Side-chain replacements in a minibinder against a Caulobacteraceae DUF3108 protein

The surface that the binder covers on this DUF3108 domain-containing protein from Caulobacteraceae combines strands, loops and a short helical stretch. Exposed aromatic and aliphatic side chains lie among charged ones, offering both nonpolar packing and polar pairing.

Target sequence: MLSLIIALLATVAPPEGEKTWQGKLCAHDPGRNILVGADTYYSYGAAKVWAIRSDKLILVDQARLKGARDKTFYVNNEPVTLNGKTFVKYGLPRVLTAAELNPRPFGARDGVPFYLAKEDLGAEVAYLLTQPVGCEFQPYVVKR

Starting binder sequence: MIEEIKEALYNPPGMPPLDLPPKKELEQRYEMYKEQYGTDVSFEEIYEEFKKDVEEWKRKAKQ

In silico complex, binder last:
Amino acid sequence: MLSLIIALLATVAPPEGEKTWQGKLCAHDPGRNILVGADTYYSYGAAKVWAIRSDKLILVDQARLKGARDKTFYVNNEPVTLNGKTFVKYGLPRVLTAAELNPRPFGARDGVPFYLAKEDLGAEVAYLLTQPVGCEFQPYVVKR
Amino acid sequence: MIEEIKEALYNPPGMPPLDLPPKKELEQRYEMYKEQYGTDVSFEEIYEEFKKDVEEWKRKAKQ
Repeated sequence: MLSLIIALLATVAPPEGEKTWQGKLCAHDPGRNILVGADTYYSYGAAKVWAIRSDKLILVDQARLKGARDKTFYVNNEPVTLNGKTFVKYGLPRVLTAAELNPRPFGARDGVPFYLAKEDLGAEVAYLLTQPVGCEFQPYVVKR
Repeated sequence: MIEEIKEALYNPPGMPPLDLPPKKELEQRYEMYKEQYGTDVSFEEIYEEFKKDVEEWKRKAKQ
């Protein structure tokens, strides 16, 4: 379950006739220290996001759902140390599903976690969560 | 087409383009796209398209 459910107690569905768009959410659950995925609706104006859980809409606390999108280390392409190795930003961001990633973080920088691909034993590519709403991740590759 | 470039740089499927990463980050993504795939569309054109989309979306959201 998303940690946002613990922080938010709203269960209101969008009003009938409201413009919504379907999407995905990838969020770090700090209580379980895992990546969780959910389908979402974005409300008219993108001011509200609801996660779909057990056939209910749970209002997402967007202030708590921050990725690295505007973090200085990310925007300025600062190398990061993960598990004793230097990783560098590589390529374009990608949209991934939570199921494609190992839910346990491989490391973090400035409070934003990195993840490895599911079953990745080499740890040569780590994916930084840049935008939880939309499941956007930035590849970082080990520098040798 | 401009839409393919915009999807590579931002605006994942199902997410409205109401909020953009900082311009510096978008420009870096554009340079990576251009290096990898090539394009005749300048970053200025793409950035103006992003801003246009955001403004249109904000206008619709107020209706």

The 63-residue binder has three helices and meets the target mainly through the second helix and the long loop before it. Each round makes replacements in the parent, the best design so far. All structures and outcomes here are computed predictions about the interface, and none is a measurement.

1. The first round combines E25S and K60G. Binder Glu25, in helix 2, packs against and hydrogen-bonds to target Tyr74 and forms a salt bridge with Lys89; Lys60, in helix 3, has no lasting contact. Predicted affinity falls sharply, and no reliable pose emerges. Serine lacks glutamate's reach and charge, though glycine may also weaken helix 3.

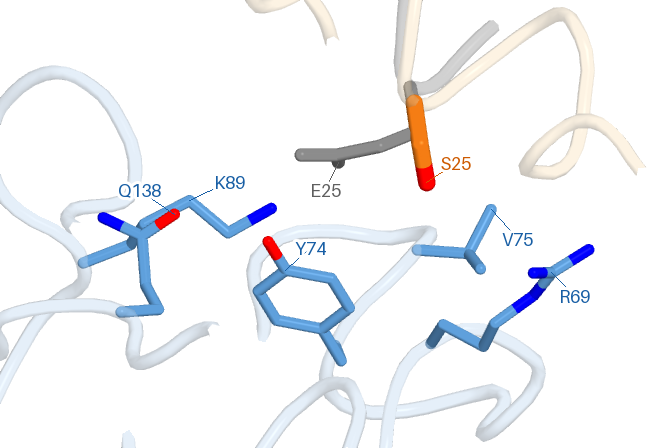
E25S near target Tyr74, Val75 and Lys89, with the old side chain gray, the new one orange and target residues blue. Each close-up shows one of several predicted models, with close polar atoms joined by dashes; the description keeps to bonds found in a majority of the models.

2. A8L alters a helix 1 residue that grazes target Leu92, and G14V a loop residue that brushes Trp21, Gln22, Gly23 and Tyr42. The pair is predicted to impair binding severely. The binder's placement becomes uncertain, perhaps because either position lacks room or because the loop needs glycine's flexibility.

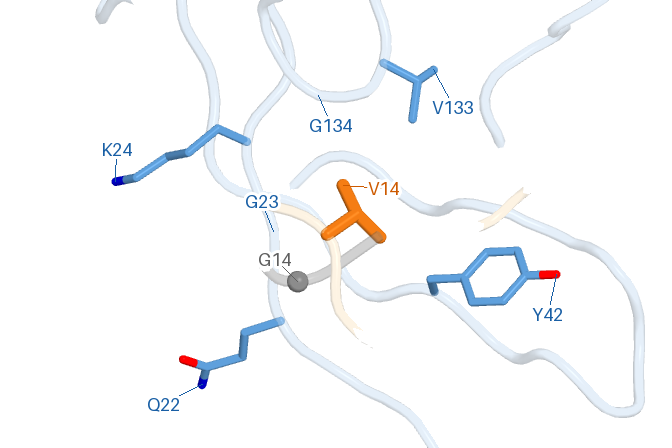
G14V beside target Gln22, Gly23 and Tyr42.

3. A61V and Q63M lie at the binder's C-terminal end, where Ala61 rests on target Tyr44 and Gln63 has no steady partner. Predicted affinity is essentially unchanged, and the parent stays. Val61 only skims Tyr42 and Tyr44 while Met63 remains unengaged, so the added nonpolar surface apparently finds little use.

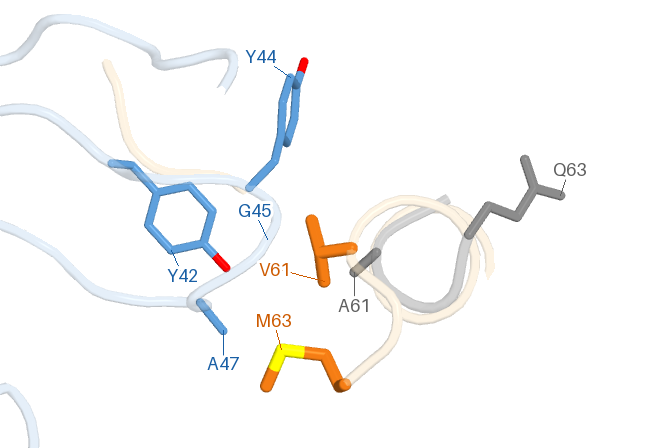
A61V and Q63M with target Tyr42, Tyr44 and Ala47.

4. P12Y accompanies R29D. The binder's loop residue Pro12 lightly touches target Val95 and Gly134. Arg29, in helix 2, hydrogen-bonds to target Tyr74, lies against Leu92 and Pro93, and pairs with Glu136. Predicted affinity drops steeply, leaving no dependable pose. Aspartate would bring a like charge toward Glu136, although the bulky tyrosine may share responsibility.

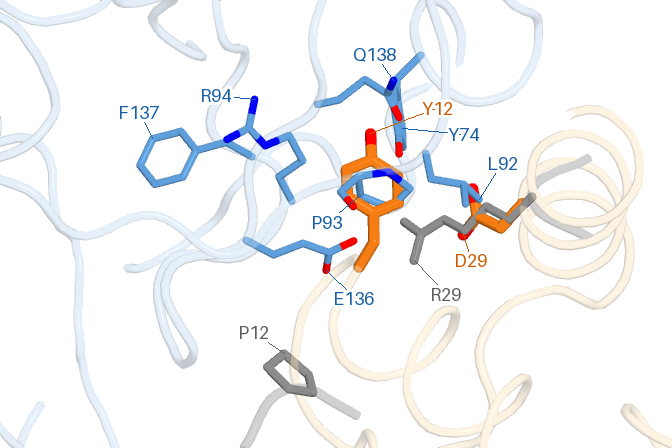
R29D and P12Y overlaid on the parent's pose, with target Tyr74, Leu92, Pro93 and Glu136.

5. Y10W and P12A change the binder's loop, where Tyr10 packs against target Gln131 and Pro12 skims Val95 and Gly134. Predicted affinity holds level, so neither is kept. Trp10 grazes target Arg69 and Glu136, and Ala12 disengages. Binder Pro17 gains target Tyr44 while Trp57 leaves Trp21, changes that may offset each other.

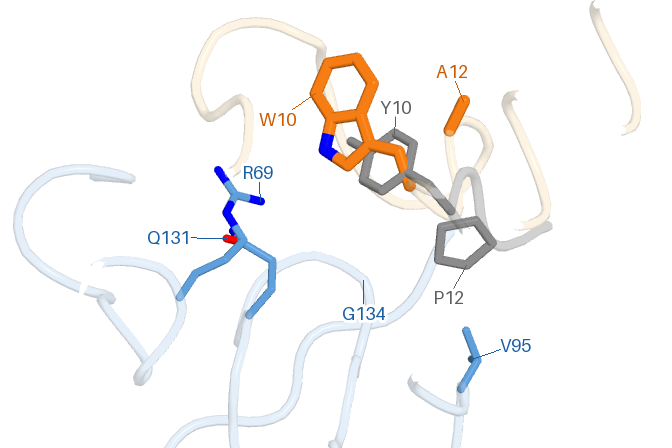
Y10W and P12A near target Arg69, Val95, Gln131 and Gly134.

6. Y10F removes a hydroxyl from the residue lying on target Gln131, and R29Y replaces the partner of Tyr74, Leu92, Pro93 and Glu136. Predicted affinity barely moves, and the parent stands. In a shifted pose, Phe10 makes no steady contact, while Tyr29 packs against Leu92 and hydrogen-bonds to the Pro93 backbone. The Glu136 salt bridge thus seems dispensable when other contacts compensate.

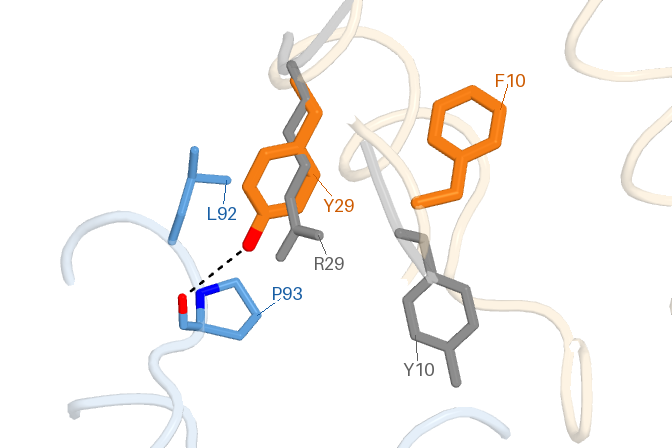
R29Y and Y10F with target Leu92 and Pro93, the parent overlaid on the new pose.

7. L20P is paired with E25Y. Loop residue Leu20 just reaches target Arg69, and Glu25 engages Tyr74 and Lys89. The replacements are predicted to impair binding, and the pose is uncertain. Tyrosine, like serine earlier, cannot form the Lys89 salt bridge, but proline's backbone constraint could also contribute.

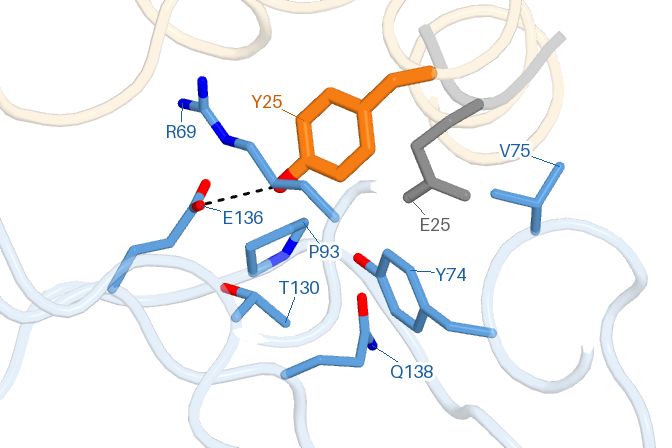
E25Y among target Arg69, Tyr74, Val75 and Glu136.

8. M15N changes a loop residue resting on target Tyr42 and Val133, while Y33L changes a helix 2 residue in slight contact with Leu92. A large fall in predicted affinity follows, with no trustworthy pose. A short polar amide probably suits this nonpolar patch poorly, though Y33L is not tested separately.

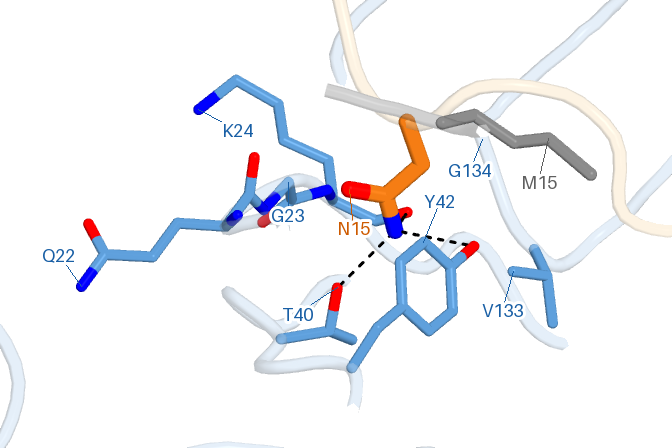
M15N beside target Tyr42, Val133 and Gly134.

9. G14F enlarges the glycine near target Trp21 and Tyr42, and R29Y again replaces the partner of Glu136. Predicted affinity falls. The pose shifts, with Tyr29 contacting Leu92 and Pro93 and Phe14 finding no steady partner; binder Met15 loses Val133 and Lys24 loses Val75. Since R29Y was tolerated in round 6, G14F is the likelier cause.

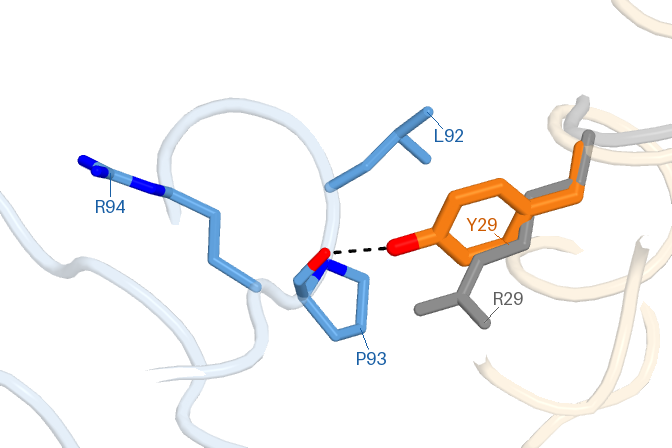
R29Y with target Leu92, Pro93 and Arg94, the parent overlaid on the new pose.

10. M15L varies the residue on target Tyr42 and Val133, and K62D reverses a helix 3 charge with no regular target contact. The parent remains, as predicted affinity is about the same. Leu15 keeps Val133 but loses Tyr42, and Asp62 stays free. Taken with round 8, this suggests that nonpolar character matters more than exact shape at position 15.

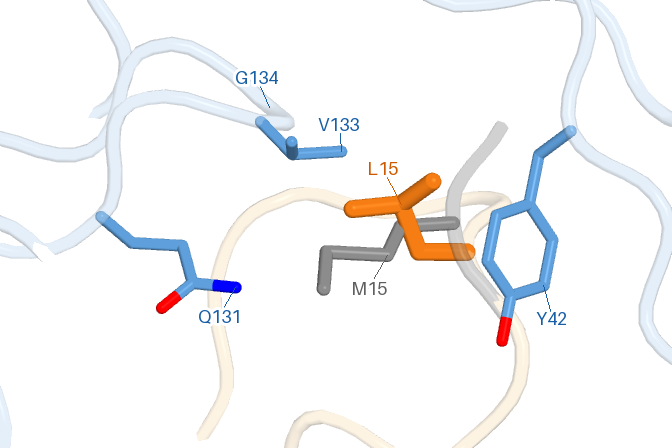
M15L near target Tyr42, Val133 and Gly134.

11. L18Q alters a loop residue without steady target contact, and R29H the arginine spanning target Tyr74, Leu92, Pro93 and Glu136. Together they are predicted to impair binding, and no pose is well defined. Histidine may be too short to make the contacts of arginine or tyrosine, but a polar residue at position 18 could also be costly.

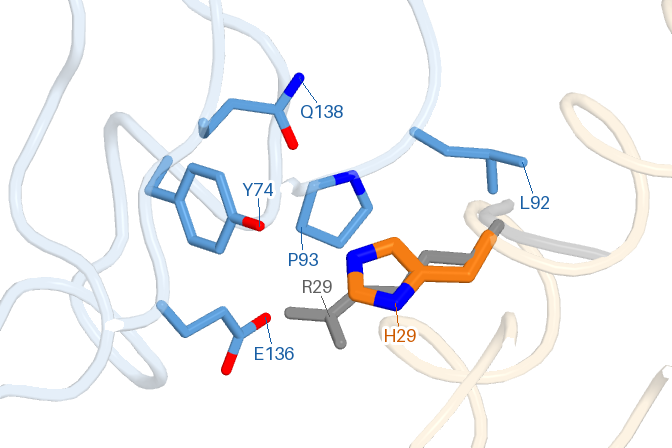
R29H overlaid on the parent's pose, with target Tyr74, Leu92, Pro93 and Glu136.

12. L18I and P21K both lie in the loop, where Leu18 is unengaged and Pro21 packs against target Arg69. Predicted affinity falls heavily, and the binder cannot be placed with confidence. Lysine would loosen the backbone and put a positive charge beside Arg69; isoleucine's share is unknown.

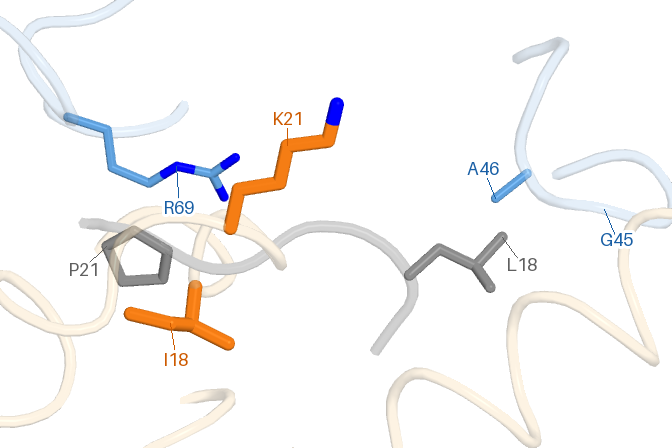
L18I and P21K overlaid on the parent's pose, with target Gly45, Ala46 and Arg69.

13. A8S changes the alanine grazing target Leu92, and L18F the leucine that lacks a steady partner. Predicted affinity rises, and this variant becomes the parent. Ser8 still only brushes Leu92, whereas Phe18 packs against target Val49, Gln62 and Val133. The pose shifts, and binder Trp57 exchanges target Trp21 for Ala47. The aromatic ring plausibly fills space that leucine left open, although the replacements are not separated.

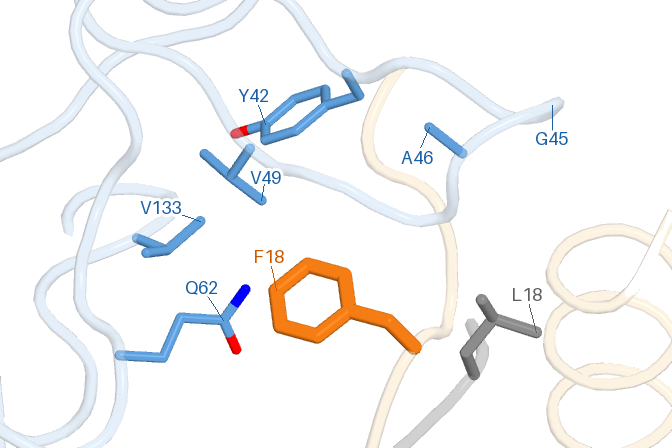
L18F among target Tyr42, Val49, Gln62 and Val133.

14. P16S and W57V follow. In the new parent, the loop's Pro16 lies on target Tyr42 and Tyr44, and Trp57 in helix 3 on Tyr44 and Ala47. Predicted affinity declines. Ser16 makes only a backbone hydrogen bond to Tyr44, Val57 contacts Trp21 and Tyr44, and Phe18 loses Val133. Removing both rings probably weakens packing over the target's tyrosines.

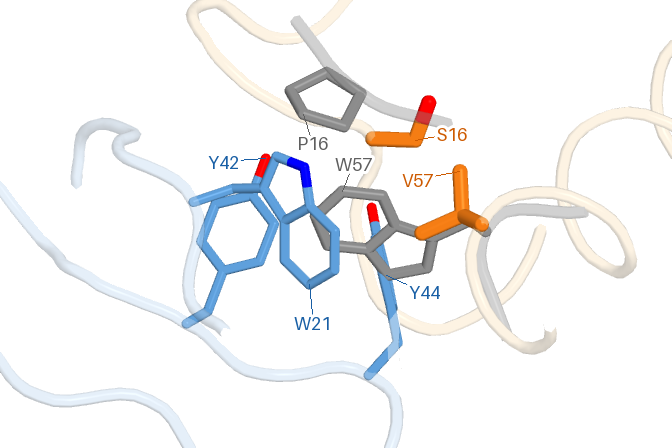
W57V and P16S with target Trp21, Tyr42 and Tyr44, the parent overlaid on the new pose.

15. L9V shortens a helix 1 residue that barely reaches target Glu136. K24R changes a helix 2 residue that packs against Val75 and hydrogen-bonds to Asn76. These replacements are predicted to impair binding greatly, and no credible pose results. Valine's low helix propensity may matter, but the contacts do not explain the loss.

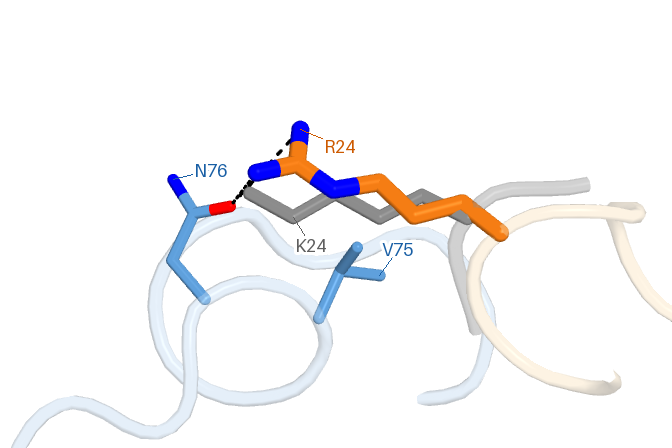
K24R beside target Val75 and Asn76.

16. K24R, at the contact with target Val75 and Asn76, now joins G14N, beside Trp21, Gln22 and Tyr42. Predicted affinity goes down. Arg24 preserves lysine's contacts, and Asn14 hydrogen-bonds to the Gln22 backbone and to Tyr42, yet Phe18 loses Val133. A side chain at position 14 may distort the loop, consistent with rounds 2 and 9, though a cost from arginine remains possible.

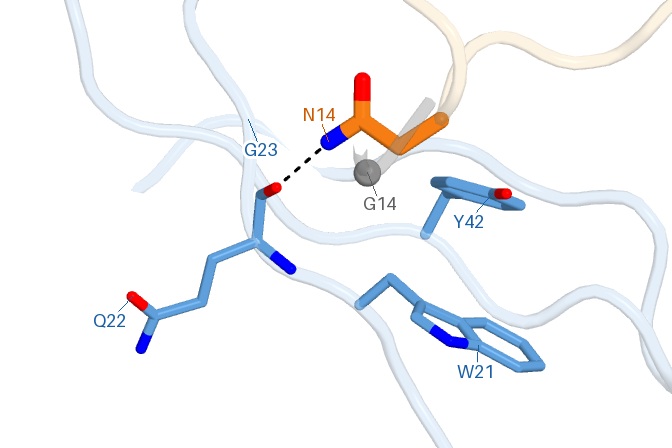
G14N near target Trp21, Gln22 and Tyr42.

17. N11R replaces a loop residue with no lasting contact, and Q28N shortens a helix 2 residue hydrogen-bonded to the backbone of target Val75. The pair is predicted to improve binding, and both are carried forward. Arg11 grazes target Val95, Asn28 keeps the backbone bond, and Lys24 loses its bond to Asn76. These small changes do not account for the gain.

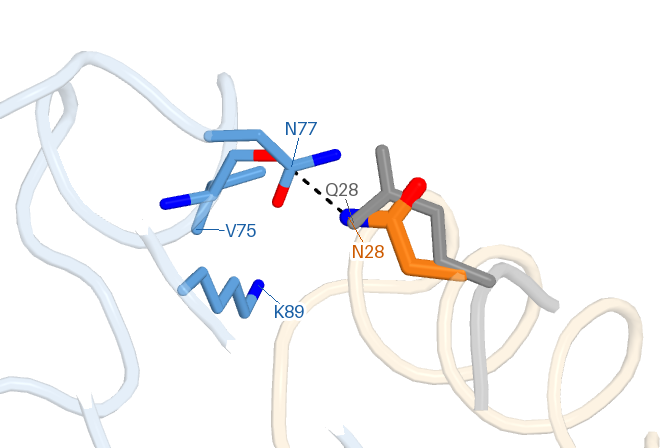
Q28N with target Val75, Asn77 and Lys89.

18. D19L and W57F are made together. In this parent, the loop's Asp19 holds target Arg69 through a backbone hydrogen bond, and Trp57 rests on Tyr44. Predicted affinity rises, and both are retained. Leu19 keeps that bond and adds packing against Arg69, Gln131 and Val133. Phe57 moves to target Tyr42, while binder Pro12 gains Trp21 and Pro16 gains Tyr44. Broader nonpolar contact is the likely reason, with neither replacement isolated.

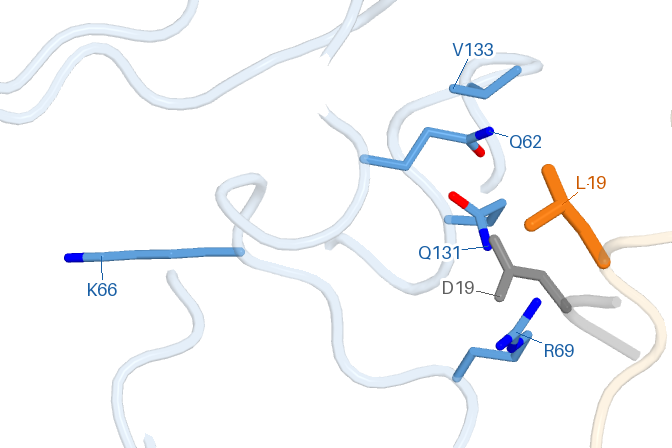
D19L among target Arg69, Gln131 and Val133.

The best design is that of round 18, carrying A8S, N11R, L18F, D19L, Q28N and W57F. Its predicted affinity is far above that of the starting binder, and its interface is modelled with confidence.

Final binder sequence: MIEEIKESLYRPPGMPPFLLPPKKELENRYEMYKEQYGTDVSFEEIYEEFKKDVEEFKRKAKQ

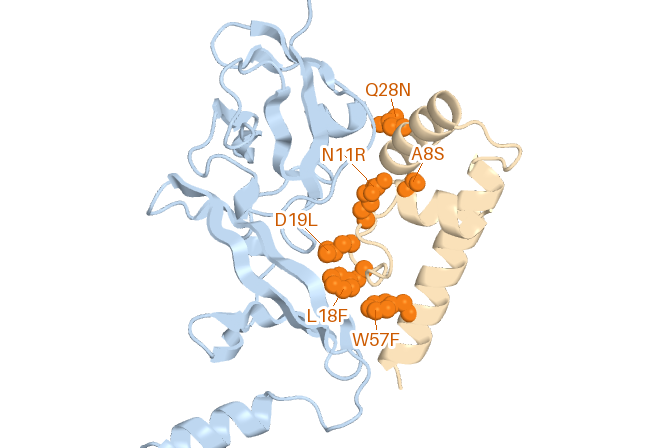
The final complex, with the target pale blue, the binder pale orange and side chains that differ from the start as orange spheres.

The predictions favor a binder whose loop lays nonpolar side chains across the target. Pro12, Pro16 and methionine or leucine at position 15 suit the patch formed by target Trp21, Tyr42, Tyr44 and Val133. Phe18 and Phe57 add aromatic packing on target Tyr42, with Phe18 also reaching Val49. Leu19 and Pro21 lie against target Arg69, and Arg11 hydrogen-bonds to the backbone of target Pro93 in the final model.

Helix 2 supplies most of the polar contacts. The models favor Lys24 against target Val75 and Asn76, an acidic Glu25 for Tyr74 and Lys89, and an amide at position 28 for the Val75 backbone and Asn77. Position 29 appears to need a long side chain, arginine or possibly tyrosine, over target Leu92, which binder Met32 also covers.

Because every replacement was made in a pair, the cautions are inferences. The predictions argue against a side chain at binder position 14, a small polar residue at 15 or 16, lysine at 21, arginine at 24, loss of the acid at 25, and a short or acidic residue at 29.